# Designing a minibinder against an EthD family reductase

A lone phenylalanine, set in a loop, was the only aromatic residue in the binding site of this EthD family reductase. Most of the site was helical, mixing aliphatic and small residues with polar and charged ones, and its strands supplied a leucine and an isoleucine.

Target sequence: MHKLIILIGEAAERAEFHAQWPRFLRRAEQMPGLLREASVQVEARLYGPWDVRMIHELYFESRQALDAAMRSLVGKTAGATLQDITGGRFTLLIAEHAEDDMENIRQHRAREDEDEDA

Starting minibinder, 84 residues: MSEEAFREAHRRLVAALEELAGEGEDEERLERIVREFYAAVIKIAREDPSYGLLEAFRFLQYLFKDENVSPKLREFVELFERHA

A model of the two together, with the target as the first chain:
Amino acid sequence: MHKLIILIGEAAERAEFHAQWPRFLRRAEQMPGLLREASVQVEARLYGPWDVRMIHELYFESRQALDAAMRSLVGKTAGATLQDITGGRFTLLIAEHAEDDMENIRQHRAREDEDEDA
Amino acid sequence: MSEEAFREAHRRLVAALEELAGEGEDEERLERIVREFYAAVIKIAREDPSYGLLEAFRFLQYLFKDENVSPKLREFVELFERHA
């Protein structure tokens, strides 16, 4: 699974950003192949120099699906809108996403150790 | 001033893209919309080249790097980057 990560700093606290953000969301939610989206409001920066106030994530089945969504007319429109409402003050990342939980991890390790002795 | 001119050109780009998206795919119209935007940005950059404008343009160039649109407009962009 791959995702597009949008990091927004001080621009996310401006009134004009809040007024325009729904325009971006409407287009982003129409991107072909979109599986899930997530919005994260940063409440505190505990350490480090990066001033991130908001994070938005868009999930796709694969890197190829993500790339195709970005090339679509809807994706191009969403990207242009993002640049317009932020004044270009954002960071855009492509990332591979993987998740698991500790119960599954512990169970898999126990079974693999048994098989290796065979 | 130059930032205001860029934001106006960019608002026109977004409005044109939204109209096109509502009407379905039209590659010829998309190429025209992007070409008109690039021409406006190049004109602004020749009058006041700044790092903020250059970075904004590079993201949009990345966004619109379709084979049919990019080759011709890249020639104009290269002139902009050489003189910035």

All structures and effects on binding described here were computed, not measured.

The starting binder met the target mainly through helices 1 and 3. Each variant was compared with the reference, the best design up to that point, and its substitutions were carried forward only if it became the new reference.

1. R7P with F59Q ranked worse than the starting design. Binder R7 had only grazed target D84, whereas F59, in helix 3, had rested against target G79, Q83, F90 and L92. The variant could not be placed reliably on the target. Proline may have disturbed helix 1, and glutamine may have been too polar for the ring's former surroundings.

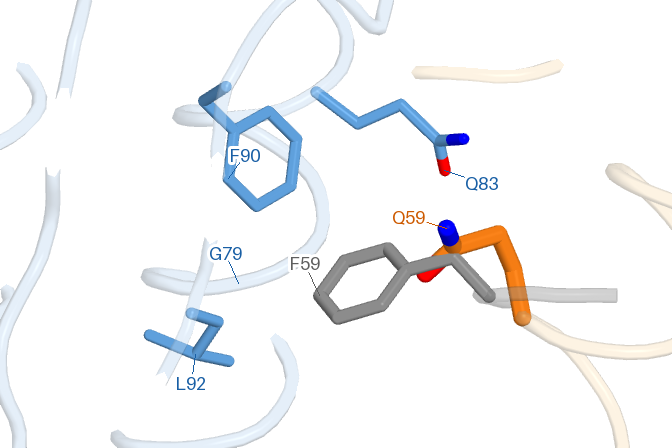
F59Q laid onto the earlier design's pose, with the old side chain gray, the new one orange and target G79, Q83, F90 and L92 blue. The close-ups each come from a single predicted structure, whose polar contacts are dashed; the text goes by what most predictions agree on, which may be fewer bonds.

2. H10Y with L60I was predicted to bind more weakly. Binder H10 had hydrogen-bonded to the backbone of target A80 and touched target Q83 and D84, while binder L60 lay against target A80 and Q83. No dependable pose emerged, so crowding by the larger ring or the β-branched isoleucine remained conjecture.

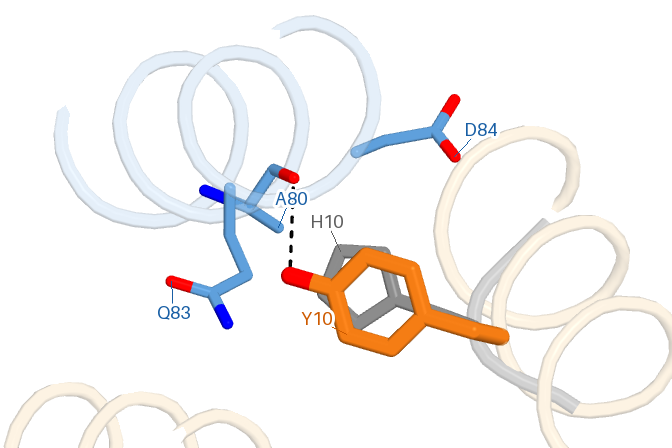
H10Y with target A80, Q83 and D84.

3. G24V with L63Y underperformed in silico. Binder G24, in a loop, had skimmed target L73, and binder L63 had covered target G79 and A80. The new binding geometry was uncertain. Valine could have strained the loop, or tyrosine could have been too bulky so near the target helix.

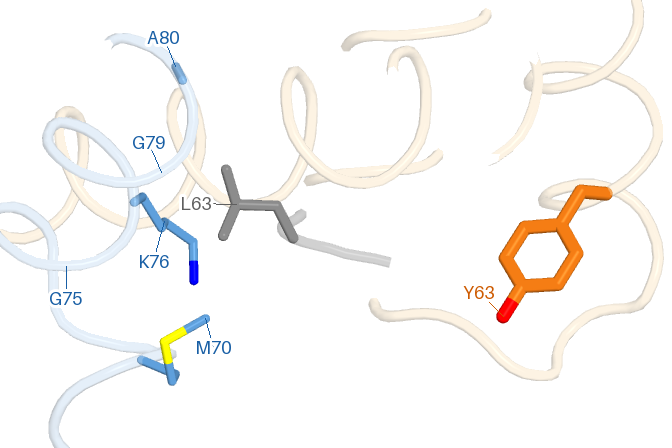
L63Y laid onto the earlier design's pose, with target M70, G75, K76, G79 and A80.

4. R7N with F64V ranked lower. Binder F64 had leaned on target K76, while binder R7 lay at the margin of the interface. The modelled complex was unreliable, but valine would plausibly cover less of the lysine's hydrocarbon stem than a phenyl ring.

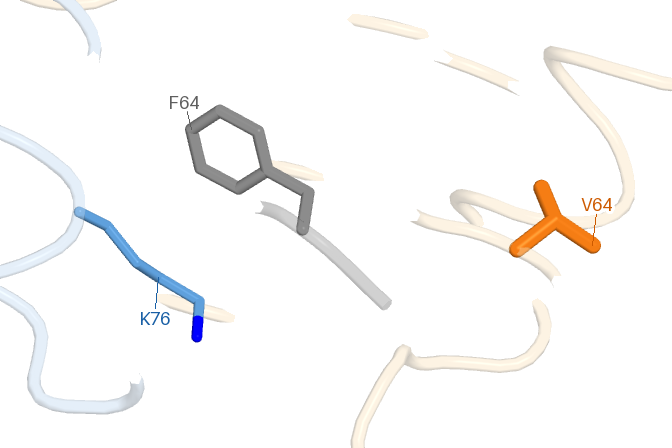
F64V laid onto the earlier design's pose, with target K76.

5. S2A with A21V was predicted to bind far more tightly and became the reference. Binder position 2 had no lasting target contact before or after. In helix 1, A21 had reached only target L73, but V21 also met target R27 and T77. Its added methyl groups probably filled spare space, although the substitution was not tested alone.

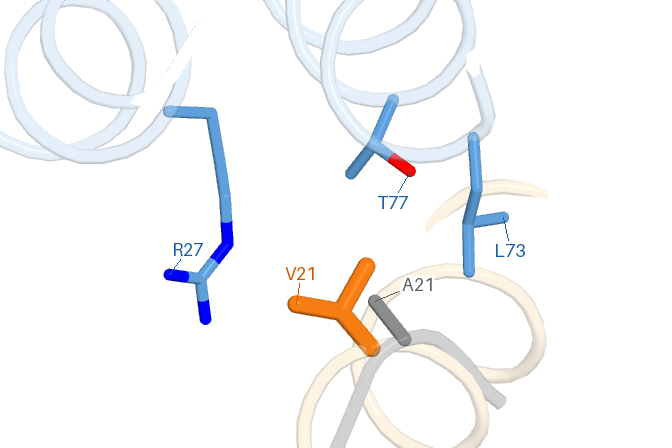
A21V with target R27, L73 and T77.

6. G52P with A84P ranked better, and both were carried forward. Neither of these binder loop positions engaged the target before or after, so contacts did not explain the gain. Proline restricts backbone motion and may have steadied the binder.

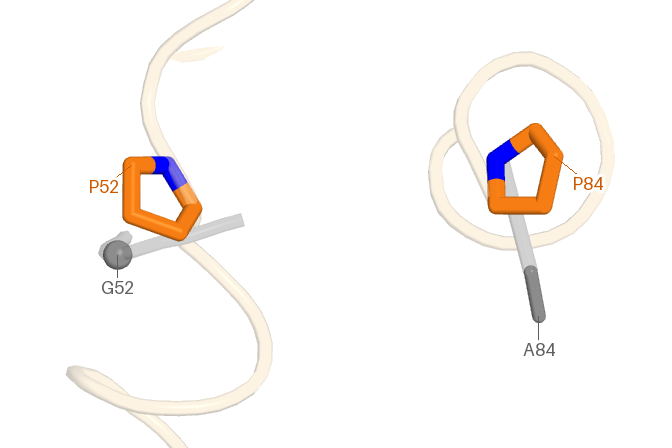
G52P and A84P, with no target residue near enough to be drawn.

7. A56Y with L63D was computed to be strongly unfavorable. Binder position 56 exchanged a backbone hydrogen bond to target Q83 for packing against it. Binder L63 had covered target G79 and A80 and made a backbone hydrogen bond to target K76, but D63 met only target M70. Among other shifts, binder F59 left target Q83 and F90 and reached M70. A carboxylate on a largely nonpolar surface, the added ring, or both may have displaced helix 3.

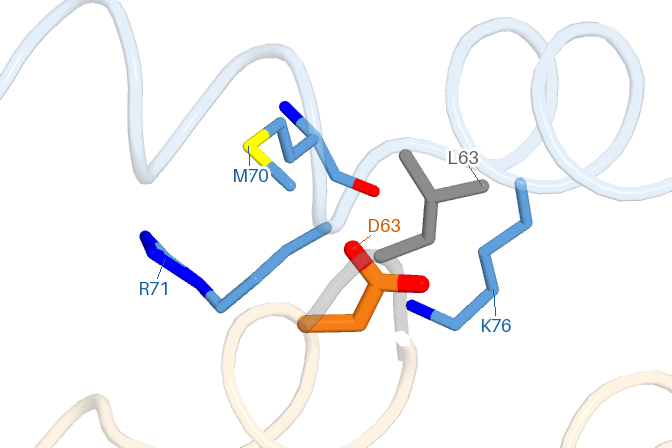
L63D, with the old binder laid onto the new pose and target M70, R71 and K76 drawn.

8. E18Y with L20W ranked far worse. Binder E18 had formed a salt bridge with target R27 and touched target T77, and binder L20 had lain against target L73. No trustworthy pose was found. Tyrosine cannot form that charge pair, and two large rings may have overfilled this side of the interface.

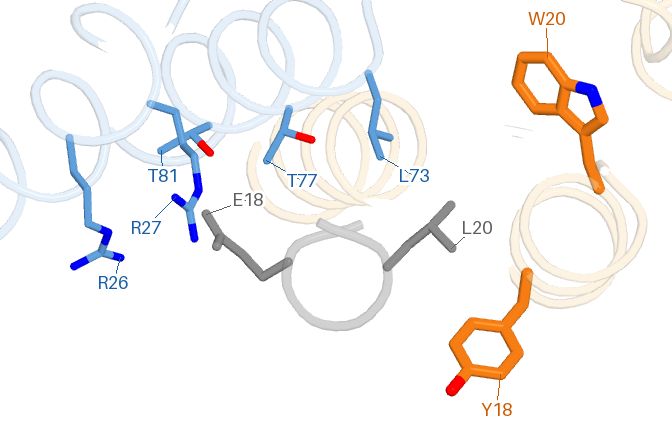
E18Y and L20W laid onto the earlier design's pose, with target R26, R27, L73, T77 and T81.

9. L30F with A56G gave weaker predicted binding. In helix 2, binder F30 kept the leucine's contact with target K76 and added target L73. Binder G56 retained the backbone hydrogen bond to target Q83, but binder E18 lost its packing against target R27. That loss, or glycine's tendency to loosen a helix, may have outweighed the new contact.

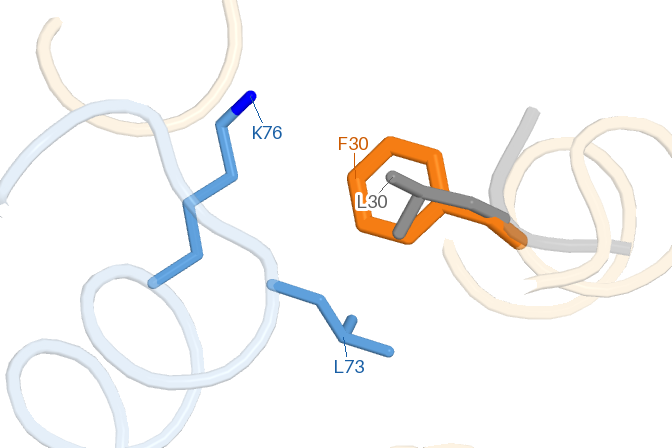
L30F with target L73 and K76.

10. R11H with L63E underperformed by a wide margin in silico. Binder position 11 only brushed target D84 with either side chain. Binder E63 still met target G79 but lacked the leucine's contact with target A80 and its backbone hydrogen bond to target K76. Together with variant 7, this suggested that negative charge was costly here, despite the nearby lysine.

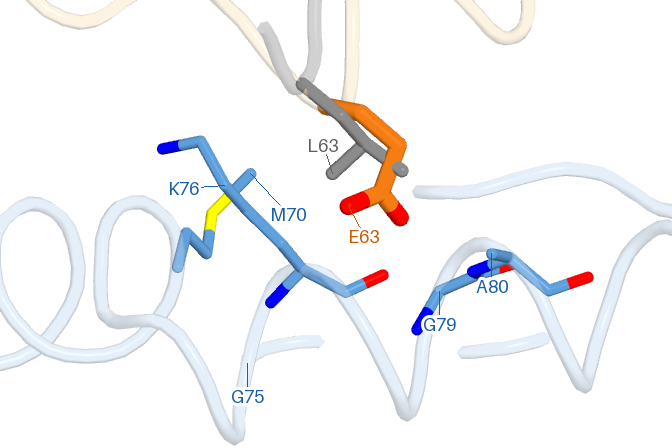
L63E with target M70, G75, K76, G79 and A80.

11. H10V with G22E ranked higher and became the reference. Binder V10 stayed against target Q83 and D84 without the histidine's hydrogen bond to target A80. Binder G22 had made no stable contact, whereas E22 joined E18 in pairing with target R27. The new salt bridge, the compact valine, or both apparently outweighed losses elsewhere, as binder F59 parted from target Q83 and binder L63 gave up its hydrogen bond to target K76.

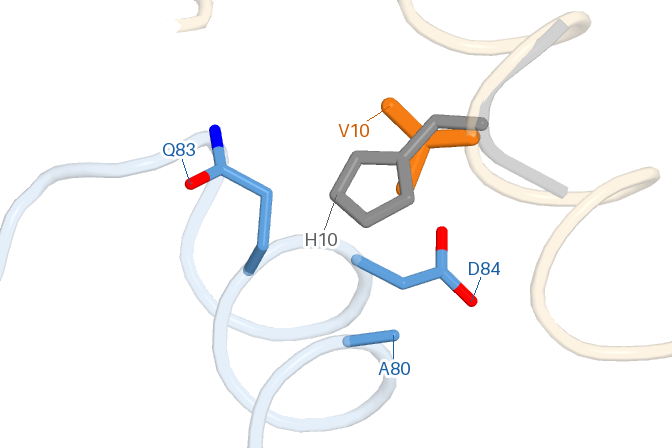
H10V with target A80, Q83 and D84.

12. E18D with F59Y was computed to be unfavorable. The shorter binder D18 kept the salt bridge to target R27 but no longer nestled against target R27 and T77. Binder Y59 added a hydrogen bond to the backbone of target G79 and contact with target Q83, while binder L63 lost target K76. The new bond may not have repaid the lost packing and the cost of stripping water from a hydroxyl.

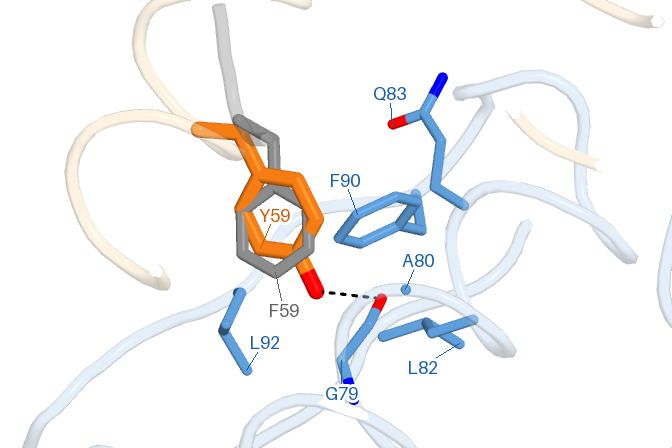
F59Y with target G79, A80, L82, Q83, F90 and L92.

13. V10H with K65G ranked far lower. Binder H10 touched target Q83 and D84 as valine had, position 65 stayed clear of the target, and binder L63 regained its hydrogen bond to target K76. These contacts did not account for the drop. Glycine may have destabilized helix 3.

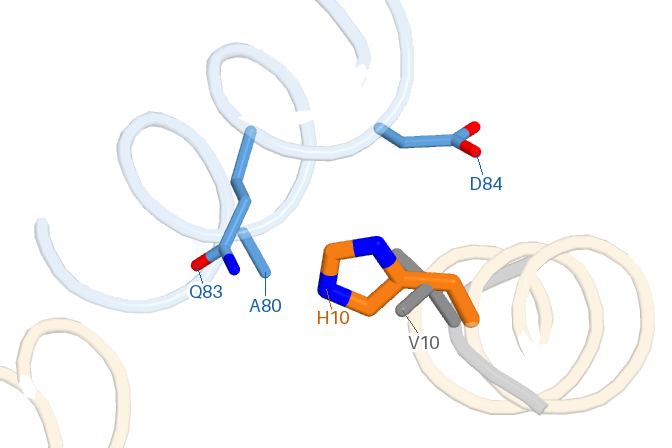
V10H with target A80, Q83 and D84.

14. V10H with F80I was predicted to bind more weakly. Binder H10 recovered its hydrogen bond to the backbone of target A80. Binder L63 traded packing against target K76 for a backbone hydrogen bond to it and contact with target A80. Binder position 80, in helix 4, had no persistent target contact, so any effect there was presumably indirect. The restored hydrogen bonds were not enough to match the reference.

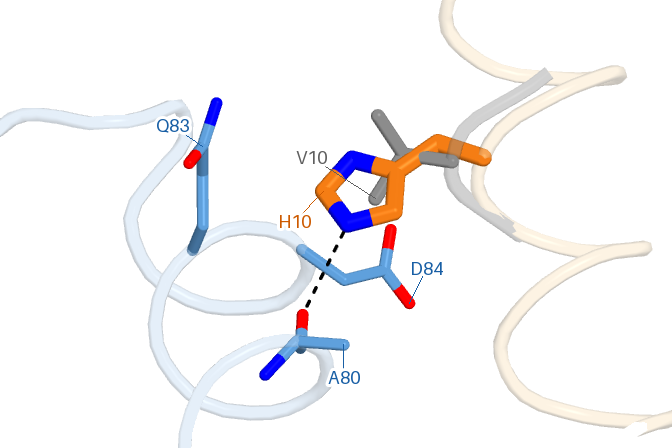
V10H beside target A80, Q83 and D84.

15. V10H with F59Y ranked much worse. Binder H10 again hydrogen-bonded to target A80, Y59 added target Q83 to the phenylalanine's contacts, and binder L63 shifted as in variant 14. The contacts offered no clear cause. Each substitution had already appeared in a lower-ranking variant, which suggested a preference for valine and phenylalanine without isolating either.

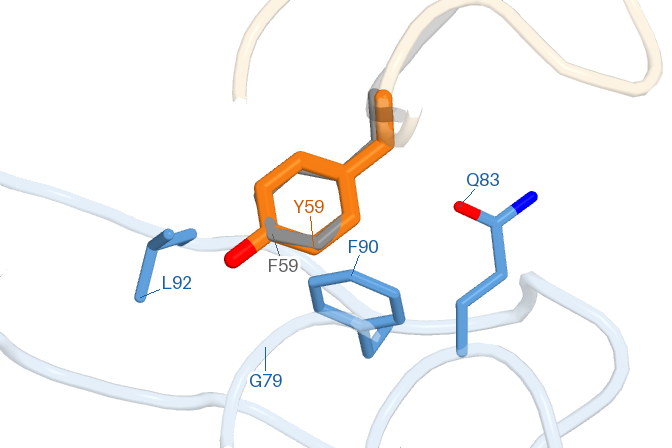
F59Y with target G79, Q83, F90 and L92.

16. Y62F with L63V ranked about level with the reference and was not retained. Binder F62 lost the tyrosine's contact with target M70, and binder V63 kept target K76 but not G79. Those lost contacts seemed dispensable, at least in this combination.

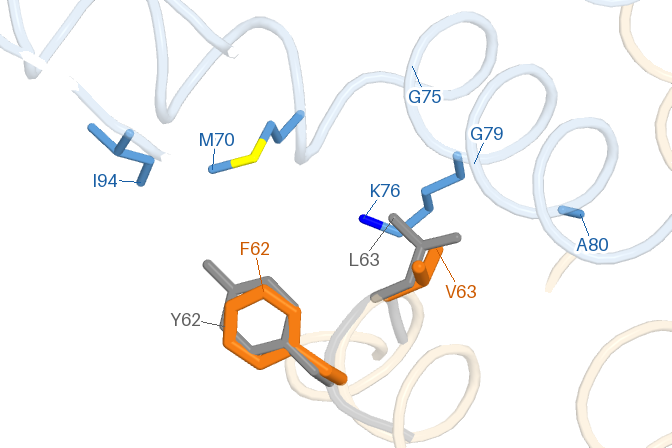
L63V and Y62F with target M70, G75, K76, G79, A80 and I94.

17. For L13I with F59L, predicted binding was far weaker. Binder position 13 lost a glancing contact with target A80. Binder L59 met only target Q83, where the ring had spanned target G79, F90 and L92. Binder V21 also parted from target T77, and binder L60 from target Q83. Leucine probably lacked the reach and flat face of phenylalanine, although isoleucine may have contributed by disturbing helix 1.

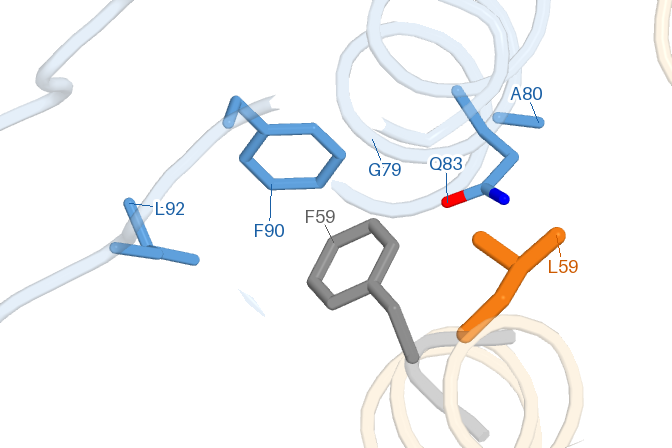
F59L with target G79, A80, Q83, F90 and L92.

18. L13Y with L63I was computed to be highly unfavorable. Binder Y13 pressed more fully against target A80, while binder I63 kept target K76 and exchanged G79 for M70. Binder V21 lost target T77, as it had when L13 was last replaced. Because β-branched valine had been tolerated at position 63 in variant 16, a disturbance of helix 1 was a plausible but unproven cause.

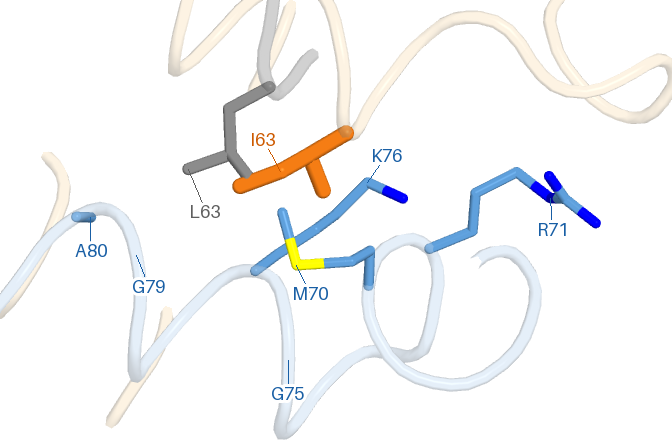
L63I with target M70, R71, G75, K76, G79 and A80.

The best design was variant 11, which carried S2A, H10V, A21V, G22E, G52P and A84P. It ranked far better than the start, and its interface was predicted with confidence.

Final sequence: MAEEAFREAVRRLVAALEELVEEGEDEERLERIVREFYAAVIKIAREDPSYPLLEAFRFLQYLFKDENVSPKLREFVELFERHP

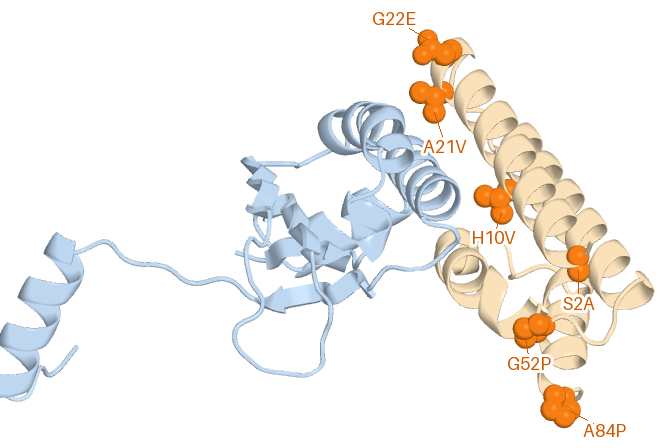
The final complex, with the target pale blue, the binder pale orange and side chains that differ from the start as orange spheres.

On binder helix 1, the predictions favored aliphatic side chains along the target helix: V14 against target A80, and L17, L20 and V21 around target L73 and T77. They also favored glutamates at binder positions 18 and 22 to pair with target R27, and valine over histidine at position 10 beside target Q83 and D84. On helix 3, they favored phenylalanine at position 59 across target G79, F90 and L92, supported by L60 against target A80 and Q83 and by nonpolar L63 and F64 against target K76. Loop prolines at binder positions 52 and 84 were favorable as a pair.

Because substitutions came in pairs, each single-position preference remained an inference. With that limit, the predictions disfavored acidic residues at binder position 63, replacement of F59 or L13, large rings at positions 18 and 20, and glycine or proline introduced into helices. Close nonpolar fit and charge pairing with target R27 appeared to matter more than additional hydrogen bonds.